A binder at this site faces a chemically mixed surface, mostly β-strand, where hydrophobic side chains lie among lysines, glutamates and histidines. It must cover the nonpolar patches without stranding nearby charges away from water. The target is a DUF2147 domain-containing protein from Saprospiraceae, and the binder is a 113-residue nanobody.

Target sequence: MKYRISLFILLGIFVQSGFSQNAIGIWKNLDDSDGKEKSHIEIYEHNGKLRGKVIKLLPSATITKCDQCTGDKKGKSLVGMDILWDMVKVGNKWENGEILDPKSGKIYSCKIELDGKDKLKVRGFMGVSILGRTQTWYKVK

Starting nanobody: DVQLQASGGGSVQAGGSLRLSCVASQNISNLQALGWYRQVPGSQRERVALIYEDNTFYAGSVEGRFTISRDNAKNSIYLQMNNLKPEDSAVYYCRAYKSGAYWGQGTQVTVSS

Folding the sequences together gives this model.
Amino acid sequence: MKYRISLFILLGIFVQSGFSQNAIGIWKNLDDSDGKEKSHIEIYEHNGKLRGKVIKLLPSATITKCDQCTGDKKGKSLVGMDILWDMVKVGNKWENGEILDPKSGKIYSCKIELDGKDKLKVRGFMGVSILGRTQTWYKVK
Amino acid sequence: DVQLQASGGGSVQAGGSLRLSCVASQNISNLQALGWYRQVPGSQRERVALIYEDNTFYAGSVEGRFTISRDNAKNSIYLQMNNLKPEDSAVYYCRAYKSGAYWGQGTQVTVSS
Repeated sequence: MKYRISLFILLGIFVQSGFSQNAIGIWKNLDDSDGKEKSHIEIYEHNGKLRGKVIKLLPSATITKCDQCTGDKKGKSLVGMDILWDMVKVGNKWENGEILDPKSGKIYSCKIELDGKDKLKVRGFMGVSILGRTQTWYKVK
Repeated sequence: DVQLQASGGGSVQAGGSLRLSCVASQNISNLQALGWYRQVPGSQRERVALIYEDNTFYAGSVEGRFTISRDNAKNSIYLQMNNLKPEDSAVYYCRAYKSGAYWGQGTQVTVSS
């Protein structure tokens, strides 16, 4: 990283977003029912879209396999499983993707929005997004 | 701030192997998440491999061919790339996830058919 402040002044009109607000990272997923840390999710890029993979399960997790899933995910281990996919950047948010709930095996439409530097609002919904549910994921430091 | 310097790239025939290295500017023993990305000109960066604590994860296109590892004593991360294919040609970057994402200098890998 360059520390030449003079370039910053000249780029003060810059249209570039000098620091990309980016959902890529390792995030803590909390259980809605008890607030305990359930898993760590890596959000990463694939073909210009975001995907999310379970990379760690914590002892408070109640399942380790997706027994309620269908297709290729049925009965598979959660660690290593992509549970979020096809998220397209739309303005300052990510939309048009889907998220899997491994407990129920249900897949929801998904929207993602950064909340500051260390929080991620993850909204899963069916049909209209206003009836959906929002979780906050916290960045692993 | 962790700065990472990738090296070990080069030109190789399809089916060949290369080992990429990445040396960190700081001690990496306490870093939980270390990875490799690659970028083909005109495309977005793609995650190739991640080591998170004691587990490793790979992009499907490289699974079984690439191995990520770390050596904390040498302050280094490695990517062993076997059975290379022309589609593996890219600039490869290593990444540490502590305190935000820093992209070090990349190393070019070119695989000829």

Numbering is sequential along each chain, not by an antibody scheme. All structures and binding effects here are computed and await experimental testing. Each mutant is made from the best design so far, called the parent sequence.

## Mutant 1: position 52

With tyrosine 52 changed to valine, the binder is predicted to hold the target far more loosely. In the parent sequence, this CDR2 tyrosine lies against target Ile26, His40, Ile55 and Lys56 and hydrogen-bonds to His40. Valine has neither the reach nor the hydroxyl, and no reliable binding mode emerges.

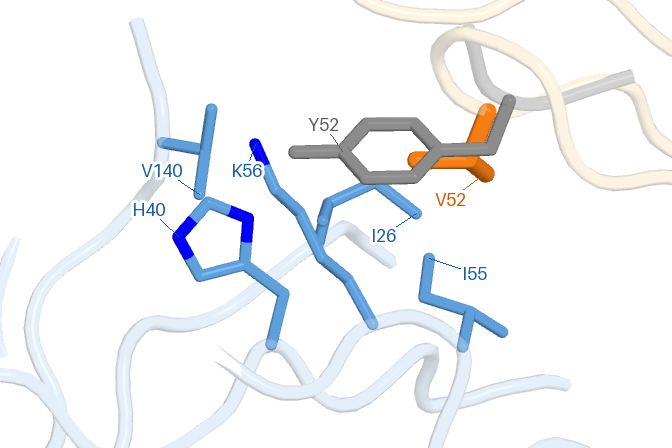
Tyrosine 52 to valine, overlaid on the parent pose near Ile26, His40, Ile55 and Lys56, with the old side chain gray, the new one orange and target residues blue. The close-ups each come from a single predicted structure, whose polar contacts are dashed; a bond that most other predictions lack is treated as absent in the text.

## Mutant 2: positions 52 and 95

Incorporating tyrosine 52 to alanine and arginine 95 to glycine is expected to reduce affinity. Ala52 only grazes target Ile55, and Gly95 in CDR3 loses the arginine's faint contact with target Ile24. The binder shifts: its Gln32 meets Val140, Arg45 pairs with Glu45, and Trp103 meets Phe19. These contacts may soften the loss, which cannot be divided between the two mutations.

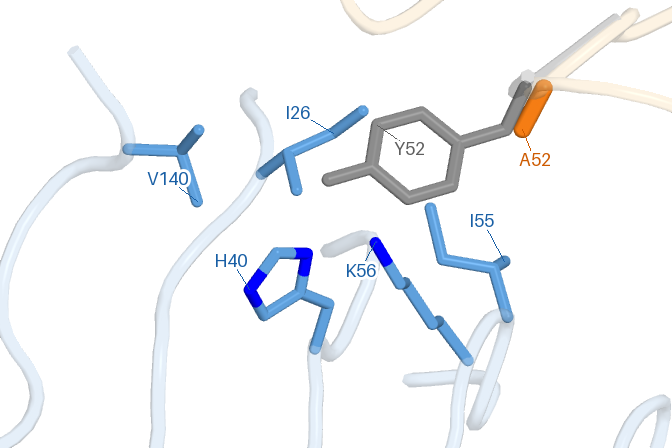
Tyrosine 52 to alanine, with target Ile26, His40, Ile55 and Lys56.

## Mutant 3: position 57

Given phenylalanine 57 to asparagine, the mutant is expected to fall far short of the parent sequence. The CDR2 phenyl ring covers target Lys53, Ile55, Val79 and Gly80. A small polar amide probably cannot replace that nonpolar surface, and the complex cannot be placed with confidence.

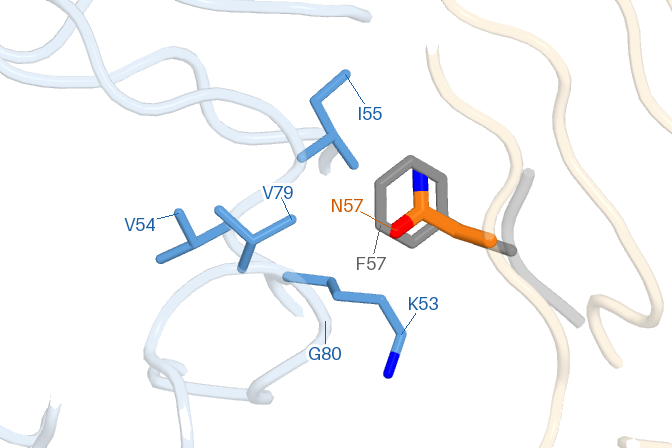
Phenylalanine 57 to asparagine, with target Lys53, Ile55, Val79 and Gly80.

## Mutant 4: position 50

The mutation here is leucine 50 to glutamate, and predicted binding worsens. Leu50 in CDR2 rests against target Glu42 and Ile55, whereas glutamate puts a negative charge beside Glu42, where repulsion is likely. The pose moves, separating binder Ala33 from Ile26 and binder Gln44 from Gly48.

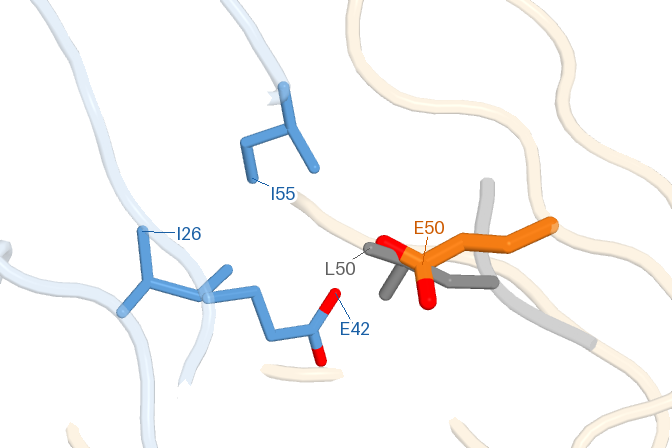
Leucine 50 to glutamate, with target Ile26, Glu42 and Ile55.

## Mutant 5: position 52

Against the target, the tyrosine 52 to leucine form is predicted to perform far worse than the parent sequence. No dependable pose is found. Leucine could in principle suit the two target isoleucines, but it cannot hydrogen-bond to His40, so hydrophobicity alone appears insufficient.

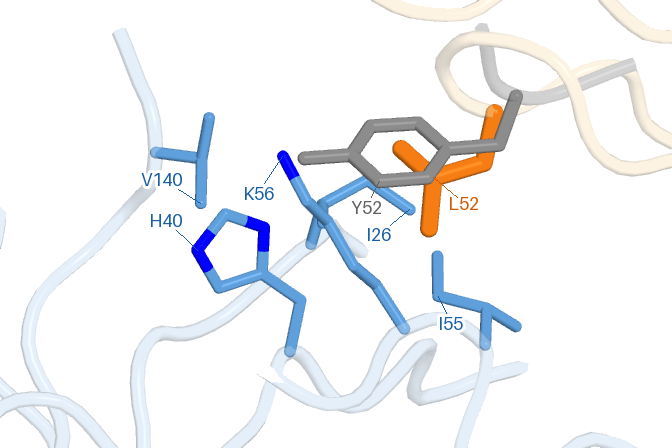
Tyrosine 52 to leucine, overlaid on the parent pose near target Ile26, His40 and Ile55.

## Mutant 6: positions 52 and 57

With tyrosine 52 to tryptophan and phenylalanine 57 to valine, modelled binding is far looser. The binder finds no convincing placement. One ring grows and the other is removed, and either change could disturb the packing around target Ile55, which both original rings touch.

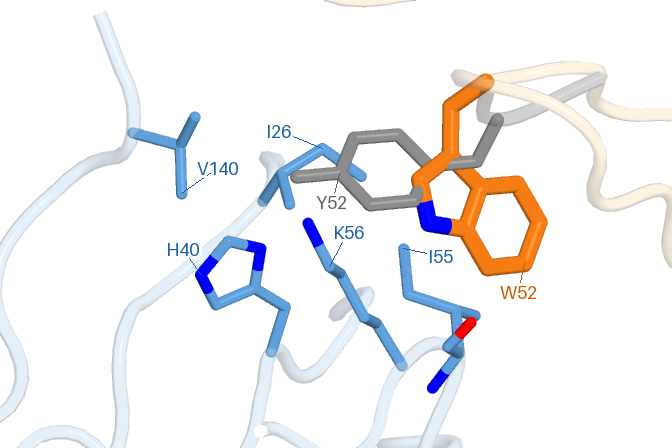
Tyrosine 52 to tryptophan, overlaid on the parent pose near target Ile26, His40 and Ile55.

## Mutant 7: position 57

Incorporating phenylalanine 57 to methionine is predicted to reduce affinity sharply. The pose becomes uncertain even though methionine is nonpolar and similar in size. The target patch around Ile55 and Val79 may need a flat, rigid ring rather than a flexible chain.

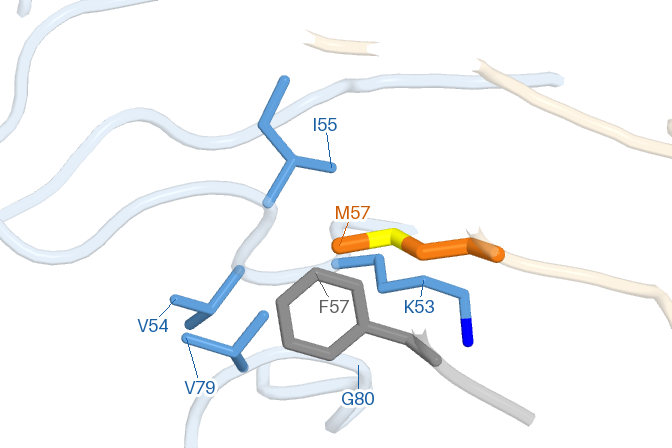
Phenylalanine 57 to methionine, with target Lys53, Ile55, Val79 and Gly80.

## Mutant 8: position 52

Given tyrosine 52 to arginine, the mutant is expected to trail the parent sequence by a wide margin. No trustworthy complex results. Arginine can donate hydrogen bonds, but it would bring a positive charge near target Lys56 and cover Ile26 and Ile55 poorly.

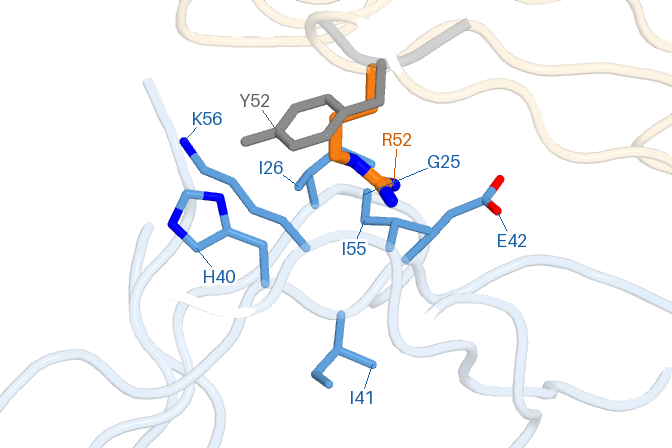
Tyrosine 52 to arginine, overlaid on the parent pose near target Ile26, His40, Ile55 and Lys56.

## Mutant 9: position 57

For phenylalanine 57 to aspartate, computed binding worsens greatly. Although target Lys53 offers an opposite charge, no reliable pose appears. The short carboxylate is probably costly to strip of water and cannot cover Ile55 and Val79 as the ring does.

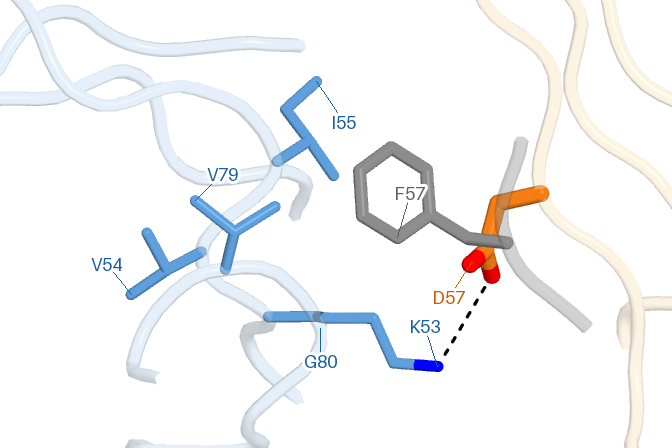
Phenylalanine 57 to aspartate, with target Lys53, Ile55, Val79 and Gly80.

## Mutant 10: position 32

The glutamine 32 to leucine form is predicted to perform better than the parent sequence. Gln32 in CDR1 only brushes target Val140, and Leu32 has no persistent contact. Elsewhere, binder Gln44 gains contact with Glu45 while binder Ala33 leaves Ile26. These changes do not clearly explain the gain. This mutant becomes the parent sequence.

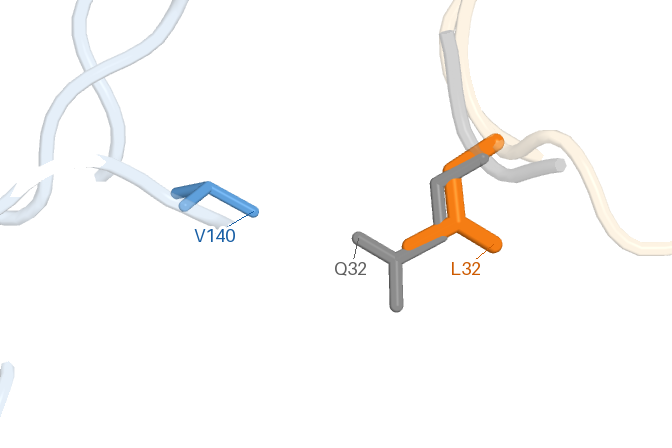
Glutamine 32 to leucine, with target Val140.

## Mutant 11: positions 52 and 57

With tyrosine 52 to arginine and phenylalanine 57 to serine, the binder is predicted to attach far more loosely. Both rings flanking target Ile55 give way to polar groups, and no credible pose remains. Arg52 was already very unfavorable alone, so little can be learned about serine.

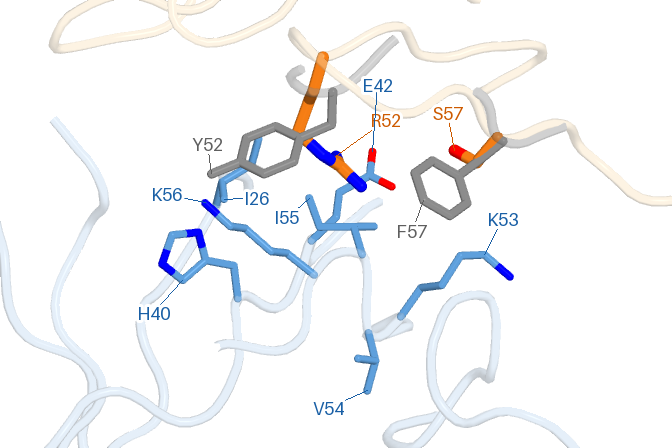
Tyrosine 52 to arginine and phenylalanine 57 to serine, overlaid on the parent pose near target His40, Lys53 and Ile55.

## Mutant 12: positions 52 and 57

Incorporating tyrosine 52 to isoleucine and phenylalanine 57 to tyrosine is expected to lower affinity steeply. The binding mode is unresolved. Ile52 cannot hydrogen-bond to target His40 and resembles the valine and leucine tried earlier, so it could account for the loss. Whether position 57 tolerates a hydroxyl remains open.

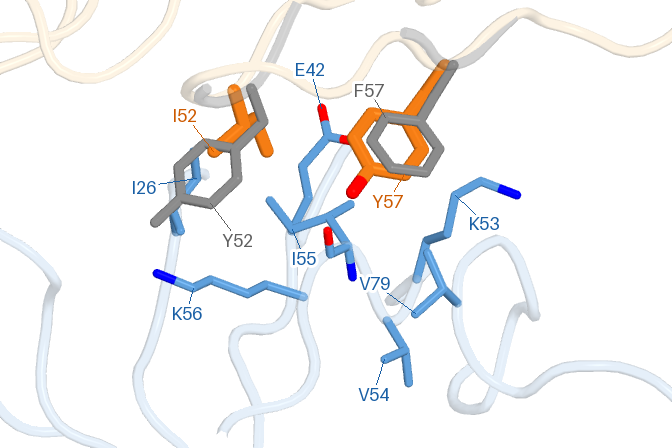
Tyrosine 52 to isoleucine and phenylalanine 57 to tyrosine, overlaid on the parent pose near target Ile26, Ile55 and Val79.

## Mutant 13: position 100

Given glycine 100 to aspartate, the mutant is expected to surpass the parent sequence. The CDR3 glycine has no lasting target contact, whereas Asp100 forms a salt bridge with target Lys139. Binder Leu32 also settles against Ile26. The added charge pair plausibly helps, and the new parent sequence carries both Leu32 and Asp100.

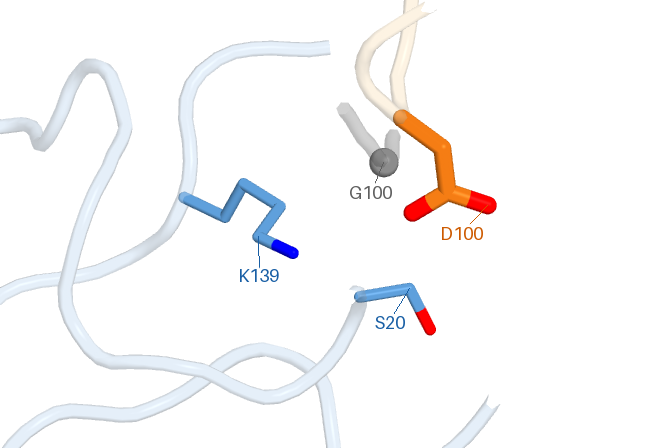
Glycine 100 to aspartate, with target Ser20 and Lys139.

## Mutant 14: position 57

In the case of phenylalanine 57 to glutamine, predicted binding worsens severely. Gln57 touches target Ile55 and hydrogen-bonds to its backbone, but gives up Lys53, Val79 and Gly80. Binder Tyr37 and Tyr97 gain hydrogen bonds to Glu42, and Leu32 trades Ile26 for Lys141. The new polar contacts apparently cannot repay the lost ring packing.

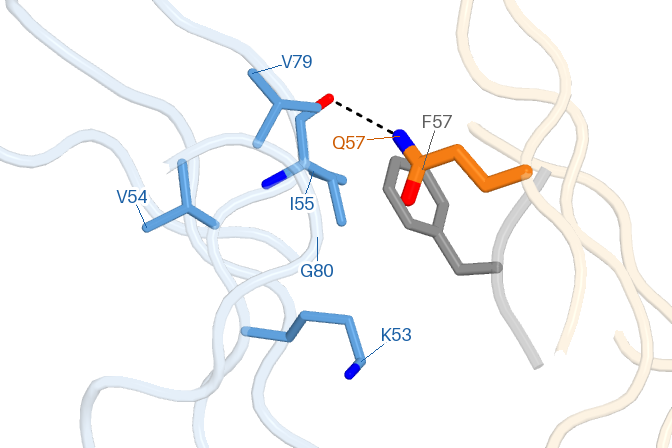
Phenylalanine 57 to glutamine, with target Lys53, Ile55, Val79 and Gly80.

## Mutant 15: position 52

Against the target, the tyrosine 52 to proline form is computed to fare much worse than the parent sequence. It yields no well-supported pose. Proline removes the aromatic ring and the hydrogen bond to target His40, and may also distort the CDR2 backbone.

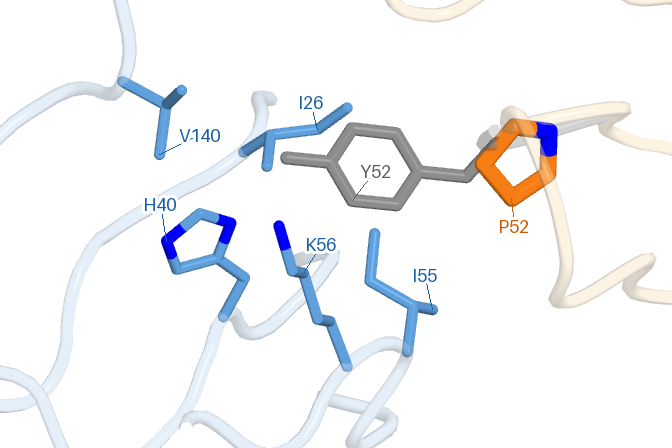
Tyrosine 52 to proline, overlaid on the parent pose near target Ile26, His40 and Ile55.

## Mutant 16: position 101

With alanine 101 changed to valine, the binder is predicted to hold the target more loosely. Neither side chain at this CDR3 position touches the target consistently, so the contacts leave the decline unexplained.

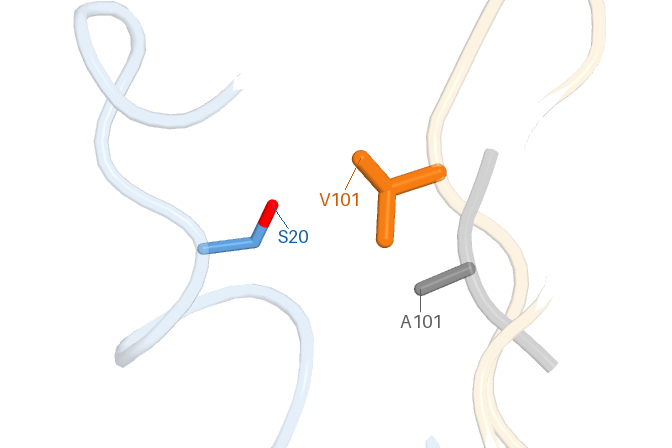
Alanine 101 to valine, with target Ser20.

## Mutant 17: positions 34 and 101

Incorporating leucine 34 to methionine and alanine 101 to valine is predicted to boost affinity. Position 34 in CDR1 has no steady target contact before or after, while Val101 now lightly touches target Ile24 and Gly25. Binder Gln44 gains contact with Gly48, and binder Arg95 forms a salt bridge with Glu45.

Since Val101 alone was unfavorable, Met34 seems to matter, perhaps by adjusting how the loops sit. It is not tested alone, so the gain may need both mutations. Both enter the parent sequence.

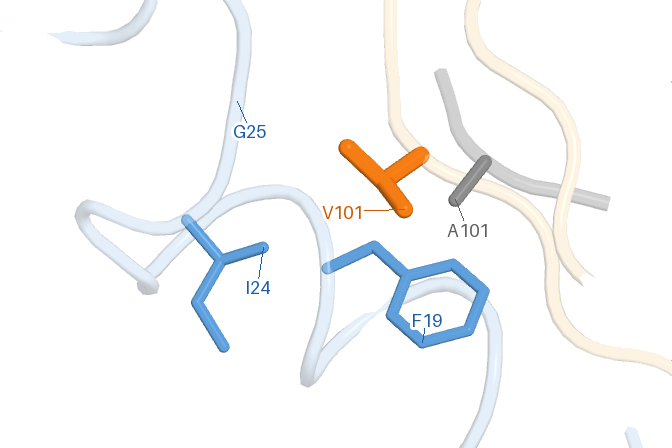
Alanine 101 to valine in the double mutant, with target Phe19, Ile24 and Gly25.

## Mutant 18: position 52

Given tyrosine 52 to phenylalanine, the mutant is expected to fall far below the parent sequence. Only the hydroxyl is removed, yet the pose is no longer reliable. This suggests that the hydrogen bond to target His40 is needed in addition to the ring's packing against Ile26, Ile55 and Lys56.

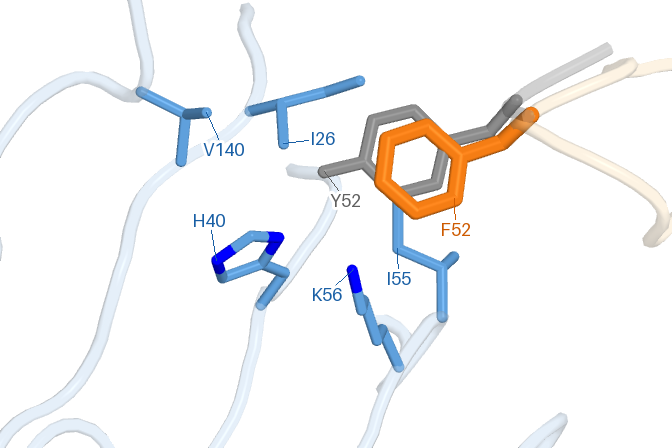
Tyrosine 52 to phenylalanine, with target Ile26, His40, Ile55 and Lys56.

## The final design and the site's preferences

The best design overall is mutant 17, which carries glutamine 32 to leucine, leucine 34 to methionine, glycine 100 to aspartate and alanine 101 to valine. It is predicted to bind far better than the starting nanobody, with a confidently modelled interface.

Final sequence: DVQLQASGGGSVQAGGSLRLSCVASQNISNLLAMGWYRQVPGSQRERVALIYEDNTFYAGSVEGRFTISRDNAKNSIYLQMNNLKPEDSAVYYCRAYKSDVYWGQGTQVTVSS

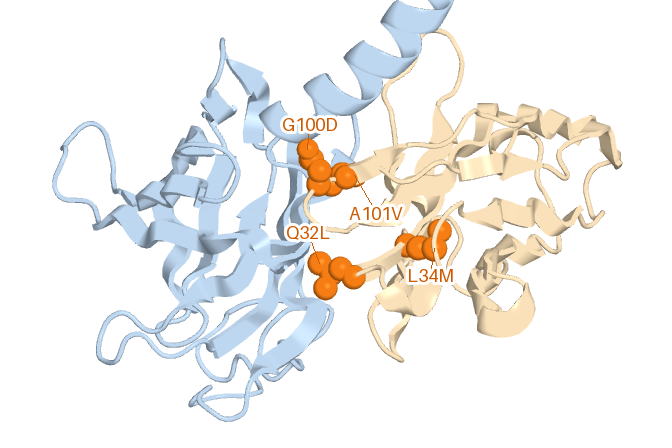
The final complex, with the target pale blue, the binder pale orange and the side chains that differ from the start as orange spheres.

The predictions favor a CDR2 core built around target Ile55. Binder position 52 needs tyrosine, with a ring for packing and a hydroxyl for His40. Position 57 favors phenylalanine over Lys53, Ile55, Val79 and Gly80, and position 50 prefers leucine to an acid beside Glu42.

Around this core, the final model places binder Leu32 on Ile26 and Val140, Tyr97 on Gly25 and Ile26, and Trp103 on Phe19. Binder Arg47, Glu53 and Arg95 pair with target Glu42, Lys56 and Glu45, respectively, while framework residues 44 to 47 run along target residues 44 to 48. Most of these supporting positions are not probed individually.

The predicted gains come from CDR1 and CDR3 positions that begin with little or no target contact. Aspartate is favored at 100, although its bridge to Lys139 is not among the final model's contacts, and valine at 101 is favored only alongside Met34. The predictions argue against removing the Tyr52 hydroxyl, exchanging either CDR2 ring for an aliphatic, polar or charged side chain, and placing a negative charge next to target Glu42.